# Mutating a minibinder against segregation and condensation protein B

The starting design is an 88-residue helical minibinder set against bacterial segregation and condensation protein B.

Target: MDPVTLKRTIEALLFAAGAPVTLPQIVEVVDDLDTRTARRLLTELQEEYDADARGFKLVEVQKGYQLATRQDYSESVQKLFTKEIASRLSPAALEALAIVAYHQPVTRAEVEDIRGVNSDSVLNSLIERKLVTISGRRDVPGRPLLYATTDRFLEHFGLRDVADLPSLDELGEMFARPTALAADDVHAA

Starting design: MSLEERRRELIDRVLEVIETGRGIYSKDTAFFLMTIVITLRKNNLEEYLELIKQLEIVLRYIRPEEASEEVVQLFRDVLEYLKEVRDS

Predicted starting complex, target first:
Amino acid sequence: MDPVTLKRTIEALLFAAGAPVTLPQIVEVVDDLDTRTARRLLTELQEEYDADARGFKLVEVQKGYQLATRQDYSESVQKLFTKEIASRLSPAALEALAIVAYHQPVTRAEVEDIRGVNSDSVLNSLIERKLVTISGRRDVPGRPLLYATTDRFLEHFGLRDVADLPSLDELGEMFARPTALAADDVHAA
Amino acid sequence: MSLEERRRELIDRVLEVIETGRGIYSKDTAFFLMTIVITLRKNNLEEYLELIKQLEIVLRYIRPEEASEEVVQLFRDVLEYLKEVRDS
Repeated sequence: MDPVTLKRTIEALLFAAGAPVTLPQIVEVVDDLDTRTARRLLTELQEEYDADARGFKLVEVQKGYQLATRQDYSESVQKLFTKEIASRLSPAALEALAIVAYHQPVTRAEVEDIRGVNSDSVLNSLIERKLVTISGRRDVPGRPLLYATTDRFLEHFGLRDVADLPSLDELGEMFARPTALAADDVHAA
Repeated sequence: MSLEERRRELIDRVLEVIETGRGIYSKDTAFFLMTIVITLRKNNLEEYLELIKQLEIVLRYIRPEEASEEVVQLFRDVLEYLKEVRDS
């Protein structure tokens, strides 16, 4: 298979997957492709998308490669999907998600202490939507379940790691400096 | 309206903005809104004092491409509430 056809095939896989695709997955699916060639073609695709200043880019994430929109267009993209977010999560579920994100690993009782209400239903809803998962048990009497965010949560908020969530004392500073979008842009040469 | 009723109303308003995404133009704004709702729920004076400092910085520097005027007004309303709690 010639290099152009291989590149177009990889591009189609990235578009169709809608989620990160690993190098082993790409090599397994595409005939006559080895890991070294696949990595080279992925780098070429990334460079081509950046050179053309496309509305999307190729990013390497913890679990592989995916297409993502550039931060320059995040306002428009978020406006497009505003209704989708509302239809999937209640305000109570969004509140619980924020608590888990910032306090993880966290028990249901700890979430309930902050919310002031029972949180069984909202935590189950977040698990069903794959935004939260059970990450273990706390080593205390009762051995309560611990909740944490998932990779789907990280992808949704454009984070590489939960450690990238800003603390309260960092938030004001982020508004006082040039936007991260200007720092993240790749200038096409 | 009592301070407790105002706190609950502000929580509801912040959650409505987060749910709809209306007026949120940056992820920094989204994170700040999530921090506000958690802080209001915890109802802890020490964290309120820190949030006052952060809101004053945000309101000084926030740009139109980060949040709508309605969201900025919500930040002002939260700040006003927190200052009233601090001073009471």

Binder helix 2 runs through the middle of the interface, with F31 against target F157, L159, L165 and P166, and I38 against target A98, I99 and Y102. Helix 1 lies beside target P91, L94 and E95, while helix 3 follows the target from L168 to A176. All structures here are model-generated, and all binding effects are predicted from them rather than measured. Residues belong to the binder unless marked as the target's.

## Step 1: Y to Q at position 25

If this binder is edited by Y to Q at position 25, it is predicted to bind just as strongly. The loop tyrosine only grazes target S74 and E75, and glutamine finds no lasting partner, so little seems at stake. The starting design remains the incumbent, the best so far.

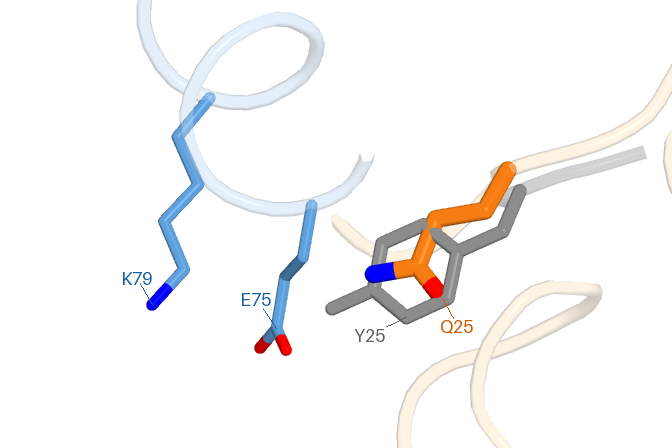
Y (gray) to Q (orange) at position 25, with target E75 and K79 in blue. Dashes in these pictures mark polar contacts in a single prediction; only those that persist from model to model count as bonds in the text.

## Step 2: I to W at position 38

If the binder is given I to W at position 38, it is expected to bind far worse. Isoleucine fits against target A98, I99 and Y102, whereas the tryptophan variant cannot be placed reliably. The indole is probably too large for this hydrophobic patch.

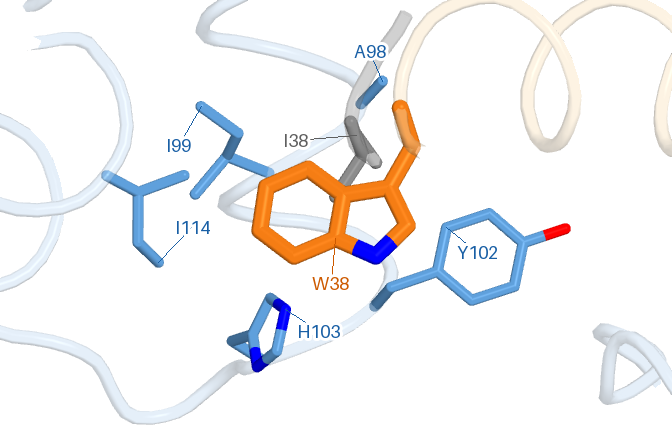
I to W at position 38, with target A98, I99 and Y102.

## Step 3: L to V at position 15, E to I at position 66

With L to V at position 15 and E to I at position 66 in place, the binder is predicted to underperform the incumbent. L15 rests on target E95 and E66 on target F175, but the variant's placement is uncertain. Either β-branched replacement might lack the necessary reach.

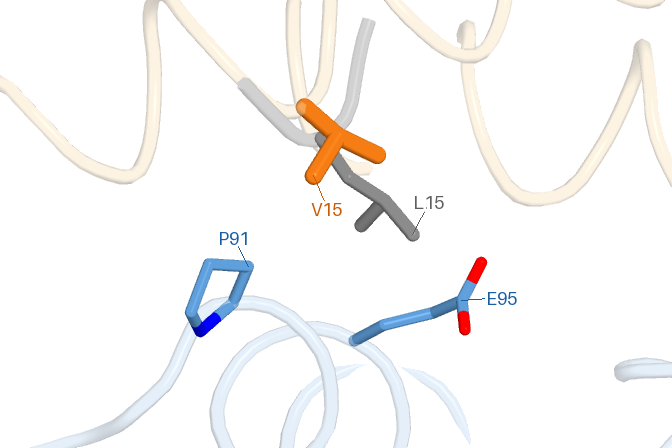
L to V at position 15, with target P91 and E95.

## Step 4: E to S at position 47, L to F at position 51

Edited by E to S at position 47 and L to F at position 51, the binder is expected to bind less strongly. E47 skims target L168 and L51 sits against it, while the variant has no dependable binding mode. The ring may crowd that target leucine, though neither mutation is tested alone.

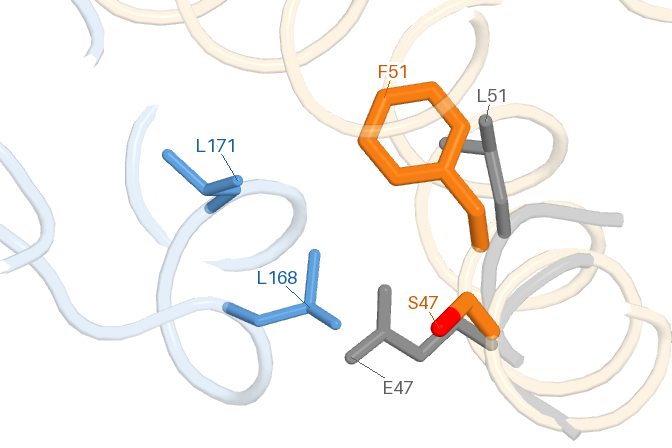
E to S at position 47 and L to F at position 51, with target L168 and L171.

## Step 5: Q to L at position 54

Given Q to L at position 54, the binder is predicted to bind far worse. Glutamine lies against target L168 and D169 and hydrogen-bonds to the backbone of target G172. The variant does not dock convincingly, perhaps because a purely nonpolar side chain suits this partly polar site poorly.

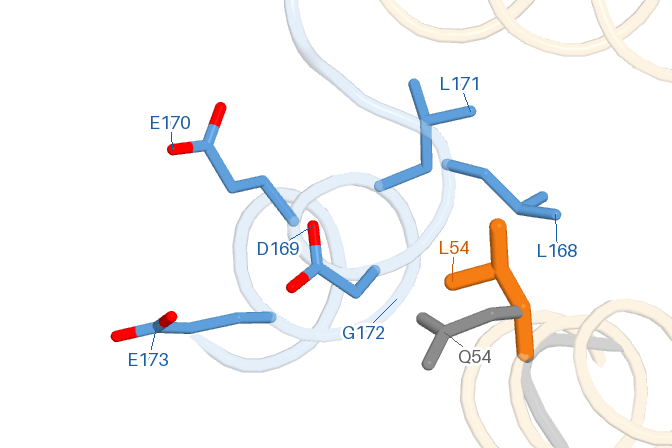
Q to L at position 54, overlaid on the earlier pose, with target L168, D169 and G172.

## Step 6: I to W at position 38, R to Y at position 41

With I to W at position 38 and R to Y at position 41, predicted binding falls far below the incumbent's. R41 forms a salt bridge with target E95 and a hydrogen bond to the backbone of target R115, and the variant has no reliable placement. Tyrosine lacks the charge, but W38 is very damaging alone, so the cost of losing arginine is unknown.

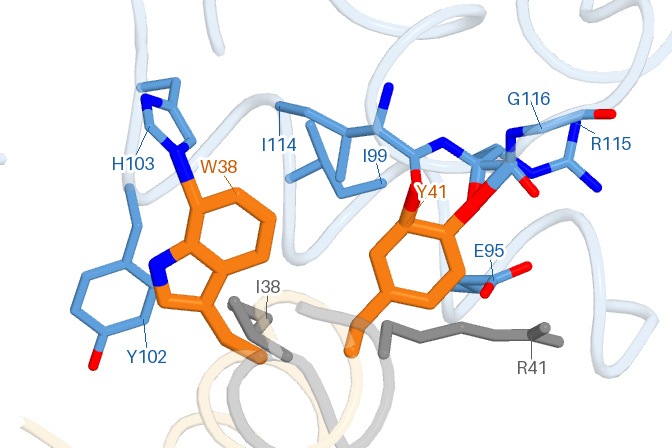
I to W at position 38 and R to Y at position 41, with target E95, Y102, I114 and R115.

## Step 7: T to S at position 20

If edited by T to S at position 20, the binder is expected to bind about as strongly. Both residues brush target T82. G21 gains a backbone hydrogen bond to that threonine, possibly offset by lost packing of E19 on target L94 and R41 on target E95. The mutation is not kept.

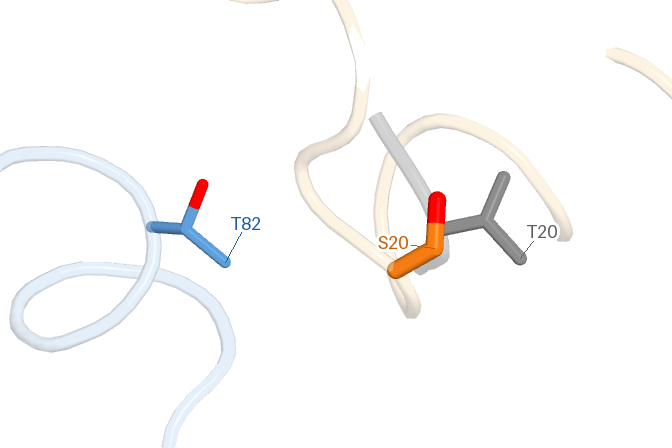
T to S at position 20, with target T82.

## Step 8: R to W at position 63

If the binder is given R to W at position 63, it is predicted to bind much the same. The loop arginine has no regular partner, while tryptophan reaches target A182. This peripheral contact apparently adds little, and the starting design remains the incumbent.

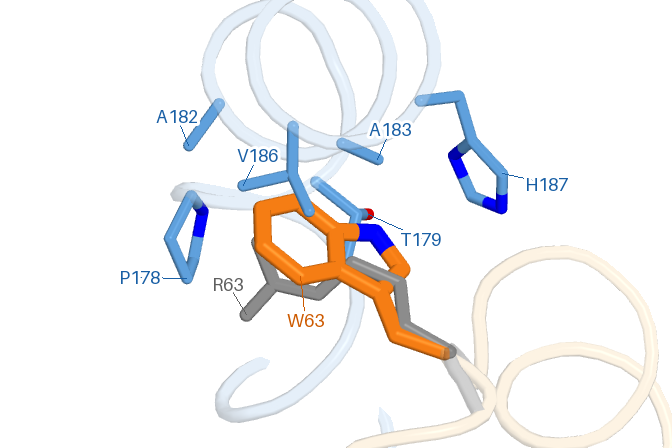
R to W at position 63, overlaid on the new pose, with target P178, A182 and V186.

## Step 9: I to L at positions 18 and 57

With I to L at both positions 18 and 57, the binder is predicted to outperform the incumbent. Residue 18 eases away from target L94, and residue 57 stays against target G172. These contacts do not explain the gain, and neither mutation can be credited alone. Both are carried forward.

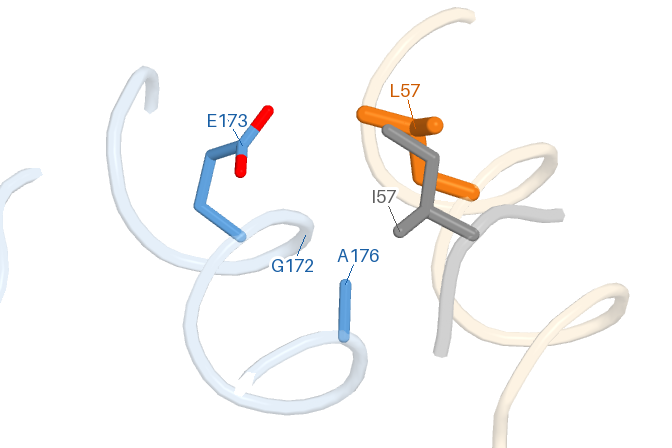
I to L at position 57, with target G172, E173 and A176.

## Step 10: F to Y at position 32, L to F at position 51

Edited by F to Y at position 32 and L to F at position 51, the binder is expected to bind far less strongly. F32 presses on target L171 and L51 lightly touches target L168, while the variant's placement is unresolved. A buried hydroxyl, a crowding ring at 51, or both could be responsible.

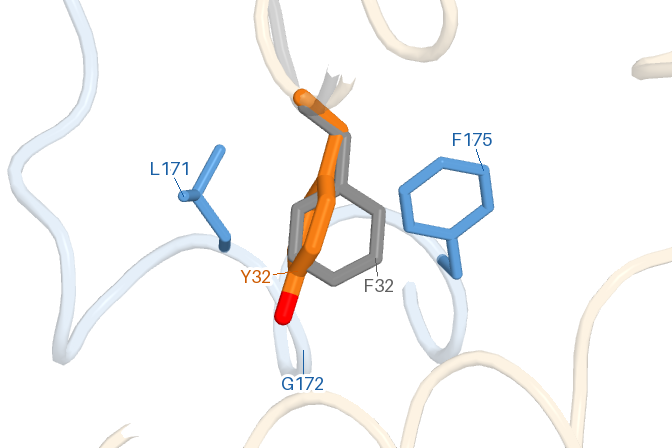
F to Y at position 32, overlaid on the earlier pose, with target L171, G172 and F175.

## Step 11: L to K at position 15

Given L to K at position 15, the binder is predicted to bind far worse. Lysine keeps leucine's contacts with target P91 and E95 and adds a salt bridge to the latter, while R41 picks up contacts with target R115. None of this explains the loss. Partly burying a charge may cost more than the bridge returns.

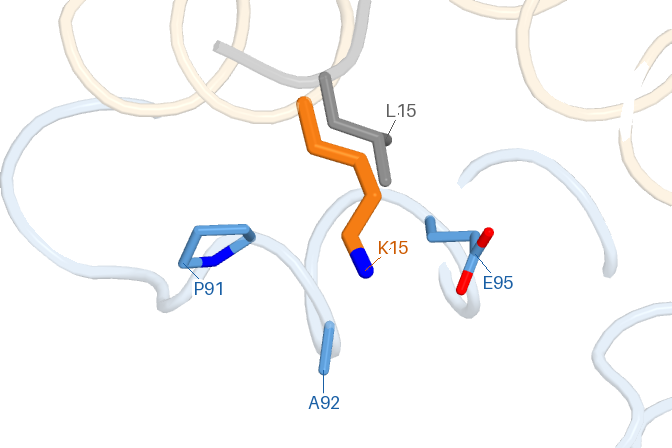
L to K at position 15, with target P91, A92 and E95.

## Step 12: E to H at position 19

With E to H at position 19 in place, the binder is expected to outperform the incumbent. Glutamate lies against target P91 and L94. Histidine keeps the proline contact and trades the other for a hydrogen bond to the backbone of target L89. Unlike a carboxylate, its ring can donate a hydrogen bond, which plausibly explains the gain. This variant becomes the incumbent.

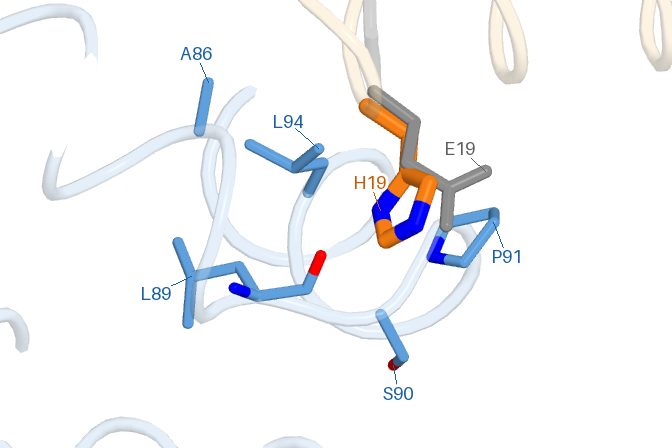
E to H at position 19, with target L89, P91 and L94.

## Step 13: L to Y at position 18, R to M at position 63

If edited by L to Y at position 18 and R to M at position 63, the binder is predicted to bind far less strongly. L18 only skims target A86 and L94, whereas tyrosine presses against target L94 and F157, and the binder shifts. Neither residue at 63 holds a contact, so the bulky ring is the likelier cause, though it is not tested alone.

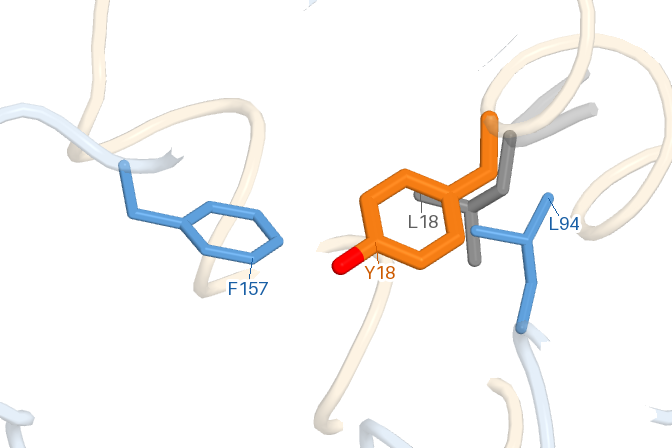
L to Y at position 18, with target L94 and F157.

## Step 14: Q to K at position 54

Given Q to K at position 54, the binder is expected to bind about equally well. Lysine stays against target L168 and D169, exchanging the hydrogen bond to target G172 for a salt bridge with target D169. One polar interaction seems to replace another, an option leucine lacks. Q54 stays.

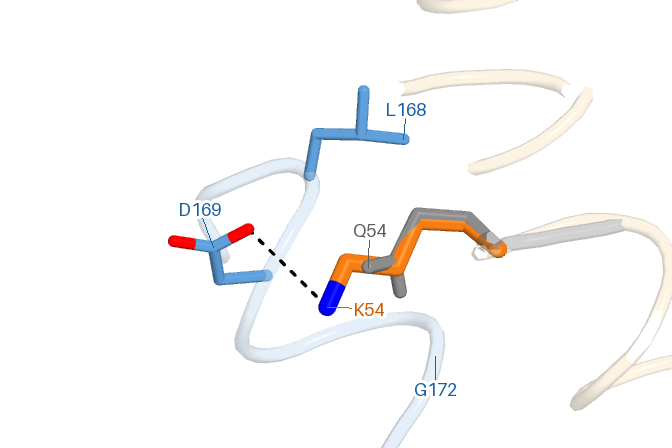
Q to K at position 54, overlaid on the new pose, with target L168, D169 and G172.

## Step 15: F to K at position 32

With F to K at position 32, the binder is predicted to underperform the incumbent by a wide margin. Phenylalanine covers target L171, and the lysine variant finds no convincing fit. A charge is probably unwelcome on this hydrophobic surface.

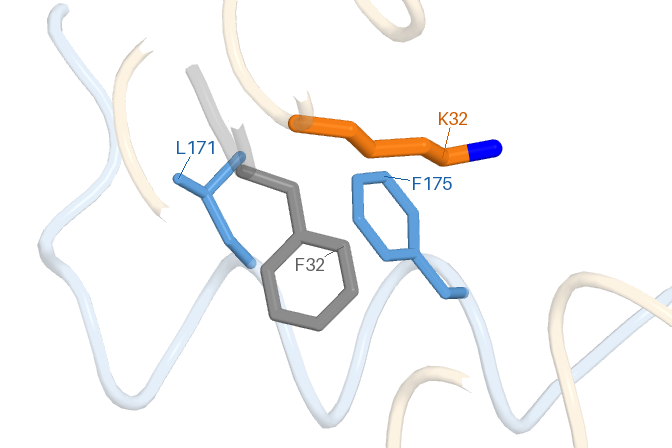
F to K at position 32, with target L171 and F175.

## Step 16: E to N at position 66

Edited by E to N at position 66, the binder is expected to bind just as strongly. Both side chains lean on target F175, suggesting that the negative charge is dispensable. The incumbent is unchanged.

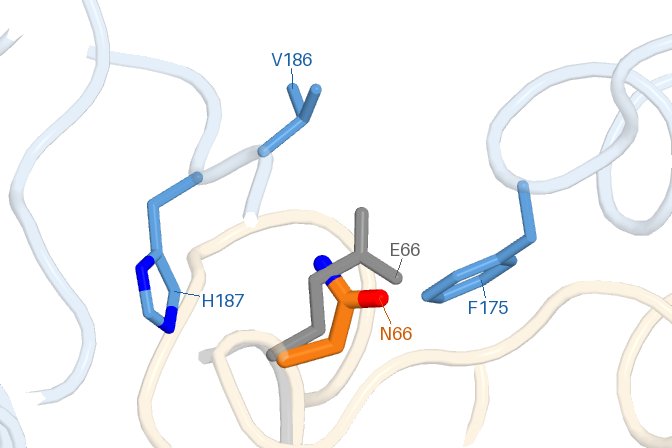
E to N at position 66, overlaid on the new pose, with target F175, V186 and H187.

## Step 17: T to I at position 35

If the binder is given T to I at position 35, it is predicted to bind far better. Threonine touches target L168 and L171, whereas isoleucine spans target Y102 and L168. Nearby, D28 and F31 now reach target L171 and F32 reaches target L168, although some packing on target M174 and D169 is lost. Replacing a hydroxyl with hydrocarbon probably completes the hydrophobic center of the interface. The mutation is kept.

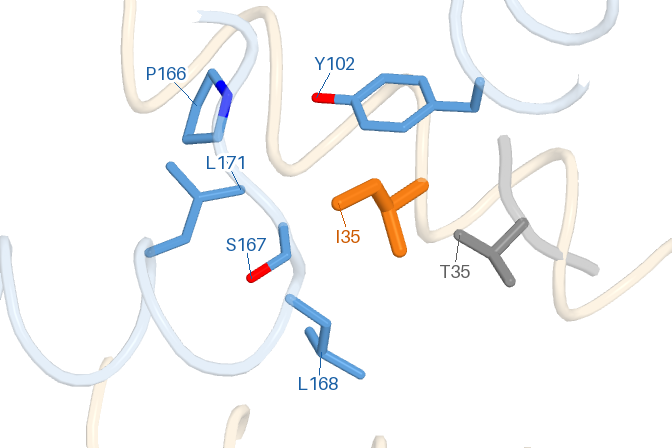
T to I at position 35, with target Y102, L168 and L171.

## The resulting design

The best design carries I to L at positions 18 and 57, E to H at position 19 and T to I at position 35. Its interface is modelled with confidence, and it is predicted to bind far better than the start.

Best design: MSLEERRRELIDRVLEVLHTGRGIYSKDTAFFLMIIVITLRKNNLEEYLELIKQLELVLRYIRPEEASEEVVQLFRDVLEYLKEVRDS

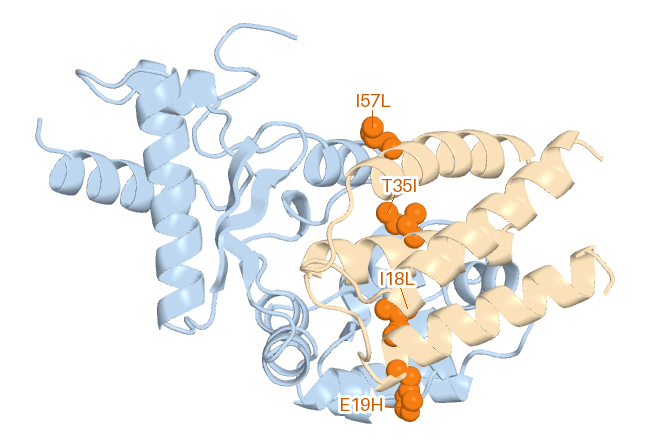
The final complex, with the target pale blue, the binder pale orange and the mutated side chains as orange spheres.

## What this target wants

The predictions favor a continuous hydrophobic face on helix 2, where F31, F32, M34, I35 and I38 cover target A98, Y102, F157, L168 and L171. Single mutations support isoleucine over threonine at 35, isoleucine over tryptophan at 38, and phenylalanine over lysine at 32. The roles of F31, M34 and the R41 salt bridge to target E95 are inferred from contacts alone.

Around that face, the predictions favor histidine at 19, within reach of the target backbone, a long polar side chain at 54, leucine at 15, and leucines at 18 and 57 as a pair. Loop positions 25, 63 and 66 tolerate the single mutations tried.

They disfavor lysine at 15 or 32, excess bulk at 38 and leucine at 54. Aromatic rings at 18 and 51 are also suspect, though they appear only in double mutants. An added contact, even a salt bridge, does not by itself improve predicted binding.